Antibody mutations at the interface with flagellar protein FlbD

The target is the flagellar protein FlbD from Bacillales: MIKVTRLNGKCFHINALYIDTVESLPDTTITFTNNKKIVVLEKEEEMVEAIIQFYRTVNILGFRNDVEEGT

The starting binder is an antibody Fv with heavy-chain and light-chain variable domains: VH: QITLKESGPTLVKPTQTLTLTCSFSGFSDPRDIGDIGWIRQPPGKALEWLALIDYKDDTYHTTSLKTRLTISKDTSKNQVVLTMTNMDPVDTATYYCARLRYGYTGDSRVAAIWGQGTTVTVSS VL: ELVLTQPPSVSAAPGQKVTISCSGSSSDLASYGVSWYQQLPGTAPKLLIYDNDENMSGIPDRFSGSKSGTSATLGITGLQTGDEADYYCGTDDKKLKIGVFGGGTELTVL

Folding the sequences together gives this model.
């Protein structure tokens, strides 16, 4: 799960496994594999970083050395 | 925090061309200005959309004023400029610029951030 | 072209509830998101509500929005004298790709 923020500052969690694309249109738009779209306050780059961290946490992308990132 | 400020003349004569500038600050990247609109409000009257420039530099204008309005963006100066030709006393109003944002579903834009407004009087 | 119609004025006593309607002239409004703006005297408008019913940050829950078909409603409960303002509904006209405002409603708290 990764945290995203609506225009009004309310936070939600989404399952990054189902994210298809992240685009700036001009606001960051996330398209899911079922073609649903949401718009979030996080920048595209922030979303990419959060997605990478999600995959590291579920042990898909890498390894468990996370001392600098905190555990 | 992104902020907007309108600038331009406070008095113009009928038939003159009005040029208003919307200046932005609080951006880390000037290319992230997004969609910018101009709205006016005559004294004691309702808000009226005038024009919009989107993030791809496409422009849109209210139908009734389309031939009188030009909107442009200068990202090097963090500015959006509105030009309105052939000014008339009925164009006396407070002019606002606003930054548009999408809601969560992406269905509609809203004027999320407003400038303080600049009052323009059209008089002989 | 889409027209949004609001009552010119509404009033109620402090502590009471008031509603402000916003009626669209075409069925297109059923698919558009409605927003609400507050304009306090002498100030720029402020976005209160977007996407029909989502309050902006810092807007108390006594402000609420709804939409049914081509009609939207702003509700204000627990009226305070500080709520005296002009209120505008608005939408983003996807056909013209520019915004539209209602005529505005003056709220008086007696």

Residues are numbered sequentially along each chain, without an antibody numbering scheme. All structures and binding outcomes here are computed, and none comes from experiment.

The site combines strands and loops of FlbD. In the starting model, heavy-chain Tyr55 and Asp35 rest against the target's Leu25–Pro26 loop segment, while heavy-chain Arg101 and Tyr102 engage its neighbor Asp27. Heavy-chain Tyr104 lies against the target strand carrying Ile38 and Val39, and heavy-chain Asp32 pairs with target Lys43. Light-chain Tyr50, Glu54, Asn55 and Met56 gather around the target's Leu7–Asn8 loop and the flanking Arg6 and Lys10. Each round mutates the current lead, which at first is the starting design.

Round 1. Heavy-chain Y104G removes a CDR-H3 side chain that leans on target Arg6 and Ile38, at a position whose backbone hydrogen-bonds to that of target Val39. The modelled interface is plausibly as stable as before, and the mutation is not kept. Glycine preserves the backbone bond, although the ring's packing disappears, along with both salt bridges of light-chain Glu54 and a hydrogen bond from light-chain Tyr50 to target Asn8. The backbone pairing may matter more here than the side chain.

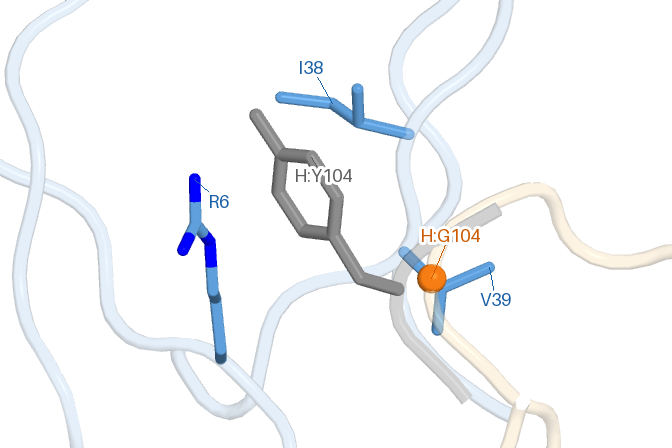
Heavy-chain Y104G beside target Arg6, Ile38 and Val39, with the old side chain in gray, the new one in orange and target residues in blue. These views use one predicted model apiece and draw its polar contacts as dashes; the discussion ignores those that don't recur across predictions.

Round 2. Heavy-chain Y102K replaces a CDR-H3 tyrosine that touches target Val39 and hydrogen-bonds through its backbone to target Asp27. The variant is predicted to perform better than the current lead, and takes its place. Lysine keeps both contacts and adds a hydrogen bond to the backbone of target Leu25. Its long aliphatic stem probably supplies the packing while its amino group reaches a carbonyl.

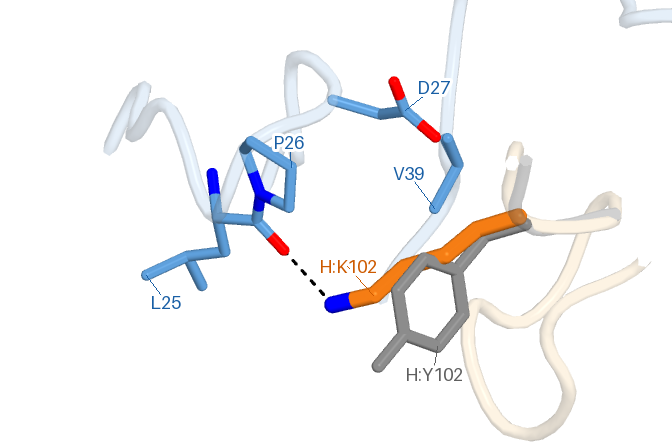
Heavy-chain Y102K with target Leu25, Pro26, Asp27 and Val39.

Round 3. Heavy-chain G106P/light-chain G33Y changes a CDR-H3 glycine that grazes target Val39 and a CDR-L1 glycine with no lasting target contact. Introducing the pair is expected to raise binding, and both are carried forward. Heavy-chain Pro106 sits against target Lys37 and Val39, light-chain Tyr33 finds no stable partner on FlbD, and heavy-chain Asp35 loses its packing with target Pro26. Proline plausibly adds nonpolar contact and stiffens the loop, but the two mutations' contributions cannot be separated.

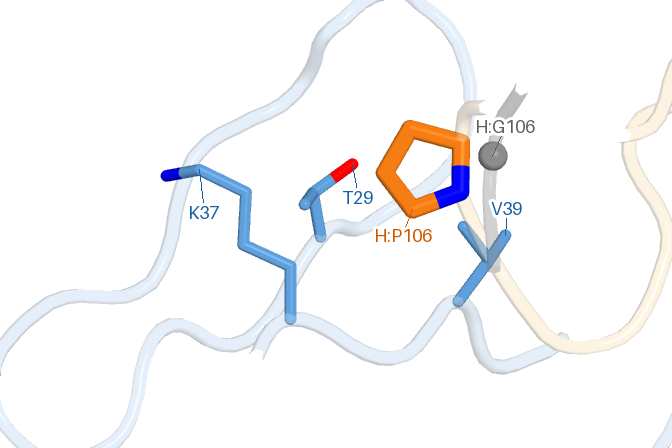
Heavy-chain G106P with target Thr29, Lys37 and Val39.

Round 4. Light-chain S57N alters a CDR-L2 serine that only brushes target Asn8. The prediction is that it may leave the binder equally potent, so serine stays. Asparagine makes the same marginal contact, which suggests that either small polar residue suits this edge of the site.

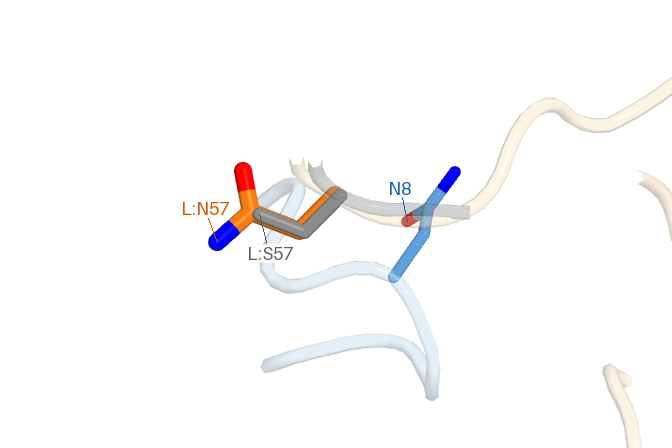
Light-chain S57N near target Asn8.

Round 5. Heavy-chain Y55I/T105D changes the CDR-H2 tyrosine covering target Leu25 and Pro26, and a CDR-H3 threonine that skims target Lys37 and Val39. This binder is predicted to underperform the current lead and is set aside. Isoleucine still meets Leu25 and Pro26, while aspartate retains only a faint contact with Val39. Losing the flat ring could be costly, as could placing a charge near a nonpolar residue without forming a salt bridge.

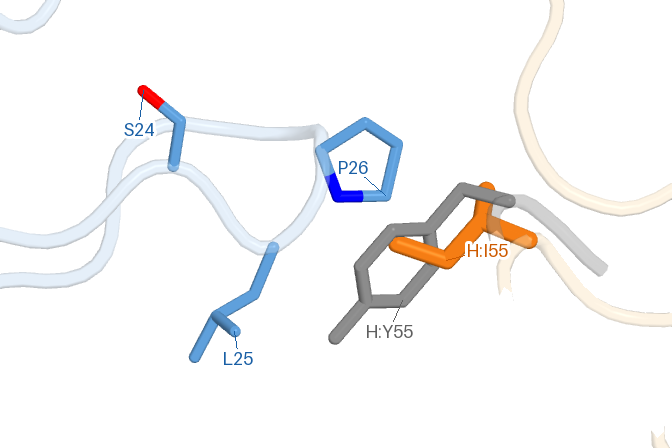
Heavy-chain Y55I with target Ser24, Leu25 and Pro26.

Round 6. Heavy-chain R101H replaces a CDR-H3 arginine that contacts target Leu7 and forms a salt bridge with target Asp27. The variant is computed to be affinity-enhancing and becomes the current lead. Histidine nestles among target Leu7, Asp27 and Leu41 and hydrogen-bonds to Asp27. Heavy-chain Asp35 regains target Pro26, while heavy-chain Arg31 loses a salt bridge to target Glu45. A compact polar ring seems to suit this mixed surface, serving both the leucines and the carboxylate.

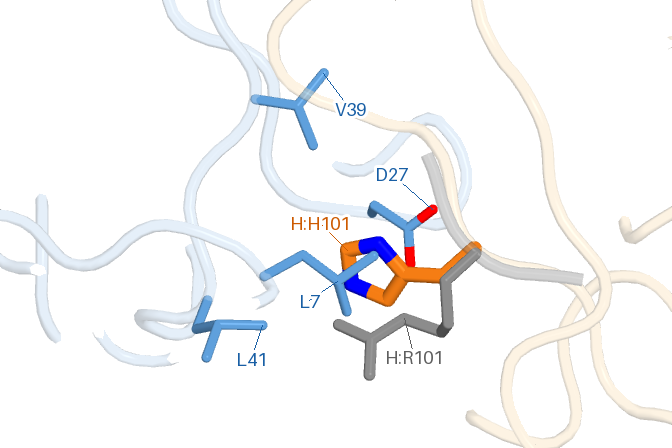
Heavy-chain R101H with target Leu7, Asp27, Val39 and Leu41.

Round 7. Light-chain Y50T shortens a framework residue that lies against target Leu7 and Asn8 and hydrogen-bonds to the Asn8 backbone. The modelled interface is plausibly less stable, so tyrosine is retained. Threonine makes no sustained contact with FlbD, probably because it is too short. New packing between light-chain Met56 and target Asn8 apparently fails to compensate.

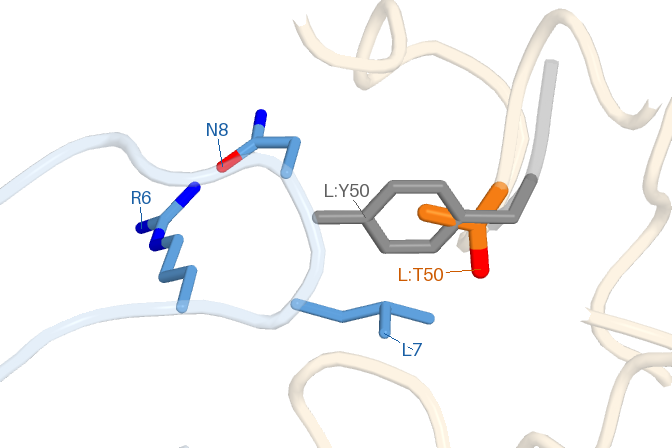
Light-chain Y50T with target Arg6, Leu7 and Asn8.

Round 8. Heavy-chain Y55R puts arginine in place of the ring over target Leu25 and Pro26. In the prediction, the variant performs far worse than the current lead and is dropped. Arginine still touches both residues, and heavy-chain Arg99 gains a salt bridge to target Asp27, but heavy-chain Asp35 loses target Pro26. A flexible, charged side chain is probably a poor cover for this nonpolar patch.

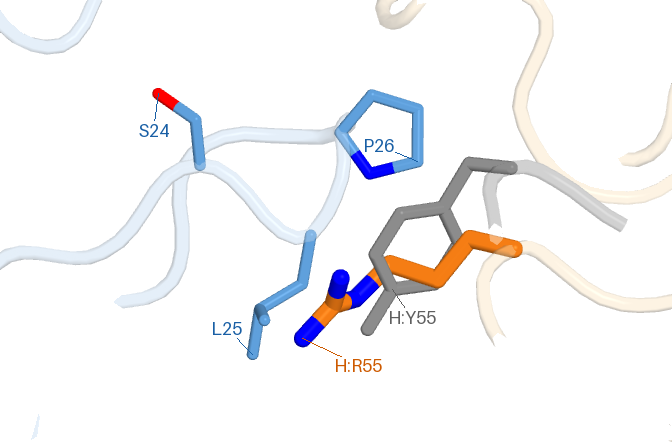
Heavy-chain Y55R with target Ser24, Leu25 and Pro26.

Round 9. Heavy-chain Y55W/P106E enlarges the ring over target Leu25 and Pro26 and replaces the proline against target Lys37 and Val39. Introducing them is expected to lower binding sharply, and neither is kept. Tryptophan retains both neighbors, whereas glutamate loses Val39 and touches Lys37 without a salt bridge. The indole's bulk, the loss of proline, or both may be responsible.

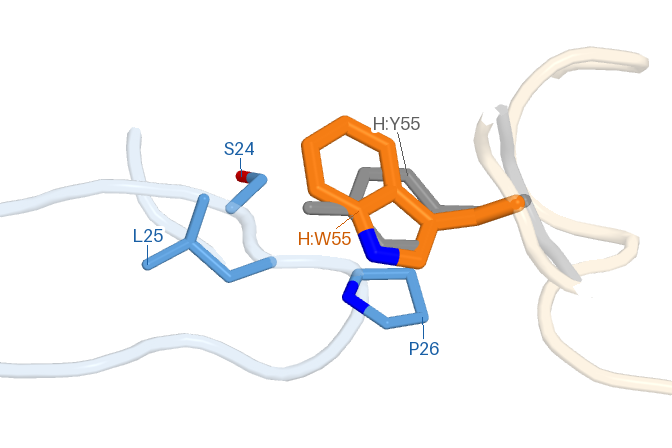
Heavy-chain Y55W with target Ser24, Leu25 and Pro26.

Round 10. Heavy-chain Y55F removes just the hydroxyl from the tyrosine on target Leu25 and Pro26. As modelled, it may leave the binder about equally potent, and the current lead stands. Phenylalanine makes the same contacts. Taken with the other substitutions here, this suggests that the six-membered aromatic ring is the useful part.

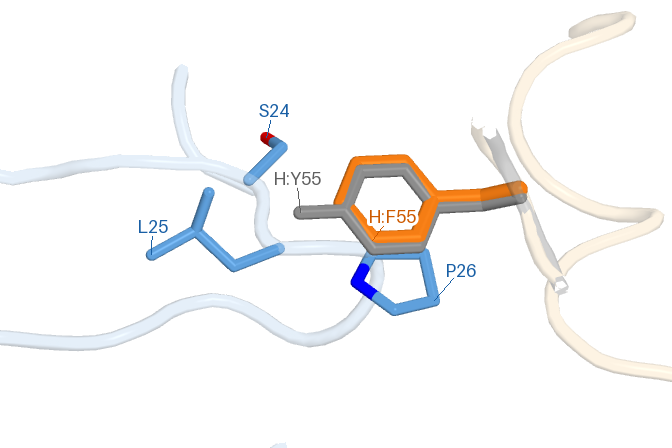
Heavy-chain Y55F with target Ser24, Leu25 and Pro26.

Round 11. Heavy-chain V110T exchanges a methyl for a hydroxyl in a CDR-H3 residue that scarcely reaches target Leu7. The binder is predicted to underperform the current lead by a wide margin, so valine stays. Threonine has no persistent target contact, but so small a loss does not explain the result. Valine might support the loop's shape through nonpolar packing within the antibody.

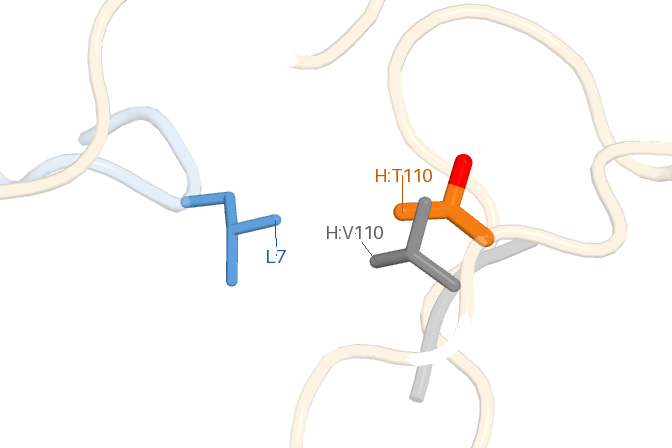
Heavy-chain V110T near target Leu7.

Round 12. Heavy-chain H101W replaces the histidine that sits among target Leu7, Asp27 and Leu41 and hydrogen-bonds to Asp27. The variant is computed to be strongly affinity-lowering and is discarded. Tryptophan touches the same three residues, but Asp27 loses its hydrogen bonds to this position and to the backbone of heavy-chain Lys102. Heavy-chain Asp35 also leaves target Pro26. The larger ring probably distorts the local fit, outweighing new links from heavy-chain Arg31 to target Ser24 and Glu45, and from heavy-chain Arg99 to target Asp27.

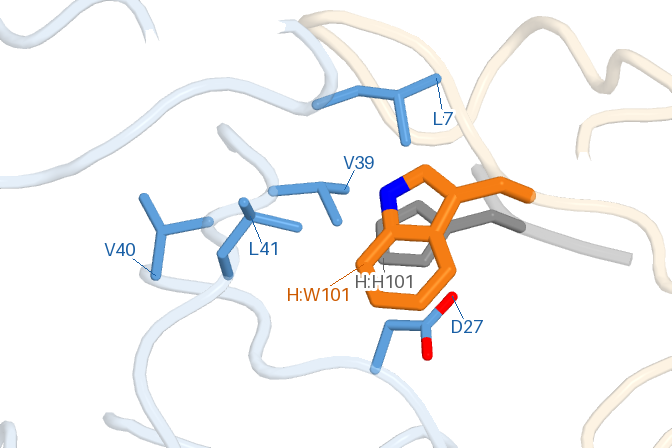
Heavy-chain H101W with target Leu7, Asp27, Val39, Val40 and Leu41.

Round 13. Heavy-chain Y55R/Y104F changes two tyrosines, the first on target Leu25 and Pro26, the second on target Arg6, Phe12 and Ile38. The modelled interface is plausibly far less stable, and both tyrosines stay. Arginine still meets Leu25 and Pro26. Phenylalanine loses Arg6 but keeps its other neighbors and the backbone bond to target Val39. The shifts at heavy-chain Asp35 and Arg99 seen in round 8 recur. Y55R alone could account for the drop, so Y104F cannot be judged.

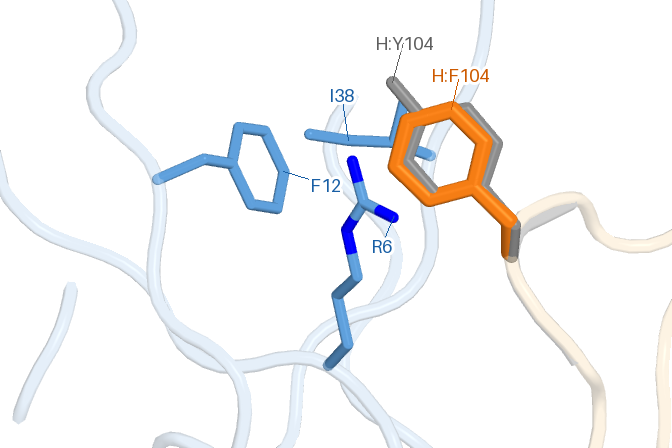
Heavy-chain Y104F with target Arg6, Phe12 and Ile38.

Round 14. Light-chain Y32S/N55R alters a CDR-L1 tyrosine without a regular target contact and a CDR-L2 asparagine whose backbone hydrogen-bonds to target Asn8. The variant is predicted to perform on par with the current lead and is not adopted. Serine likewise stays unengaged, and arginine preserves the bond, presumably because a backbone interaction asks little of the side chain.

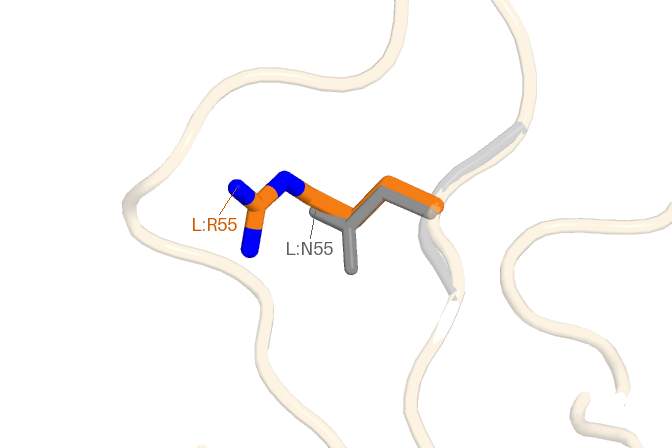
Light-chain N55R, with no target residue near enough to be drawn.

Round 15. Heavy-chain P106V replaces the proline resting on target Lys37 and Val39. Introducing it is expected to lower binding greatly, so proline remains. Valine keeps Lys37 but loses Val39, as glutamate does in round 9. Nonpolar character alone seems insufficient, and proline's ring shape or backbone constraint probably matters.

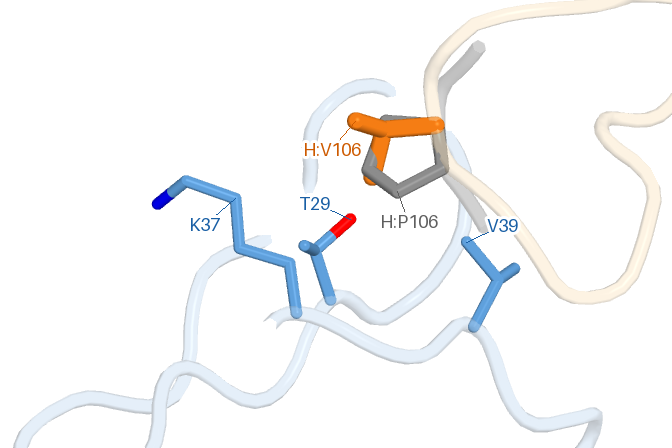
Heavy-chain P106V with target Thr29, Lys37 and Val39.

The best design overall carries heavy-chain R101H/Y102K/G106P and light-chain G33Y. It is predicted to bind far better than the start, with a confidently modelled interface. Its sequence is: VH: QITLKESGPTLVKPTQTLTLTCSFSGFSDPRDIGDIGWIRQPPGKALEWLALIDYKDDTYHTTSLKTRLTISKDTSKNQVVLTMTNMDPVDTATYYCARLHKGYTPDSRVAAIWGQGTTVTVSS VL: ELVLTQPPSVSAAPGQKVTISCSGSSSDLASYYVSWYQQLPGTAPKLLIYDNDENMSGIPDRFSGSKSGTSATLGITGLQTGDEADYYCGTDDKKLKIGVFGGGTELTVL

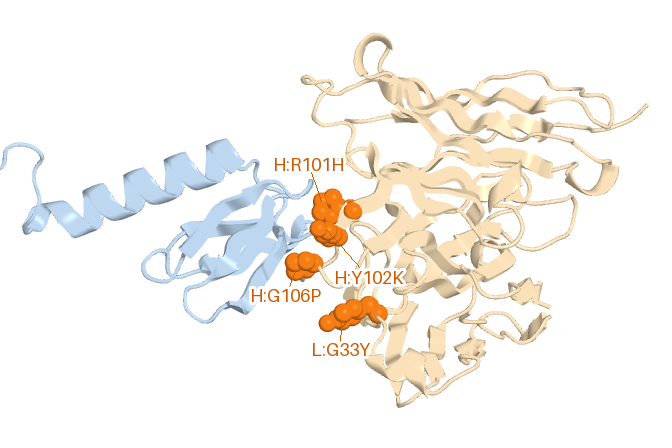
The final complex, with the target in pale blue, the binder in pale orange and side chains that differ from the start as orange spheres.

The predictions favor an interface centered on CDR-H3. Heavy-chain His101 offers a compact polar ring to target Leu7, Asp27 and Leu41. Heavy-chain Lys102 provides a long hydrogen-bond donor for the target's Leu25 backbone, and heavy-chain Pro106 fits against target Lys37 and Val39. At heavy-chain position 104, backbone pairing appears to count for more than the ring.

Around this center, the predictions favor tyrosine or phenylalanine at heavy-chain 55, tyrosine at light-chain 50 and valine at heavy-chain 110, while light-chain 32, 55 and 57 tolerate the substitutions tried. They argue against arginine over target Leu25 and Pro26, an oversized ring at heavy-chain 101, giving up proline at heavy-chain 106, a hydroxyl at heavy-chain 110 and a short side chain at light-chain 50.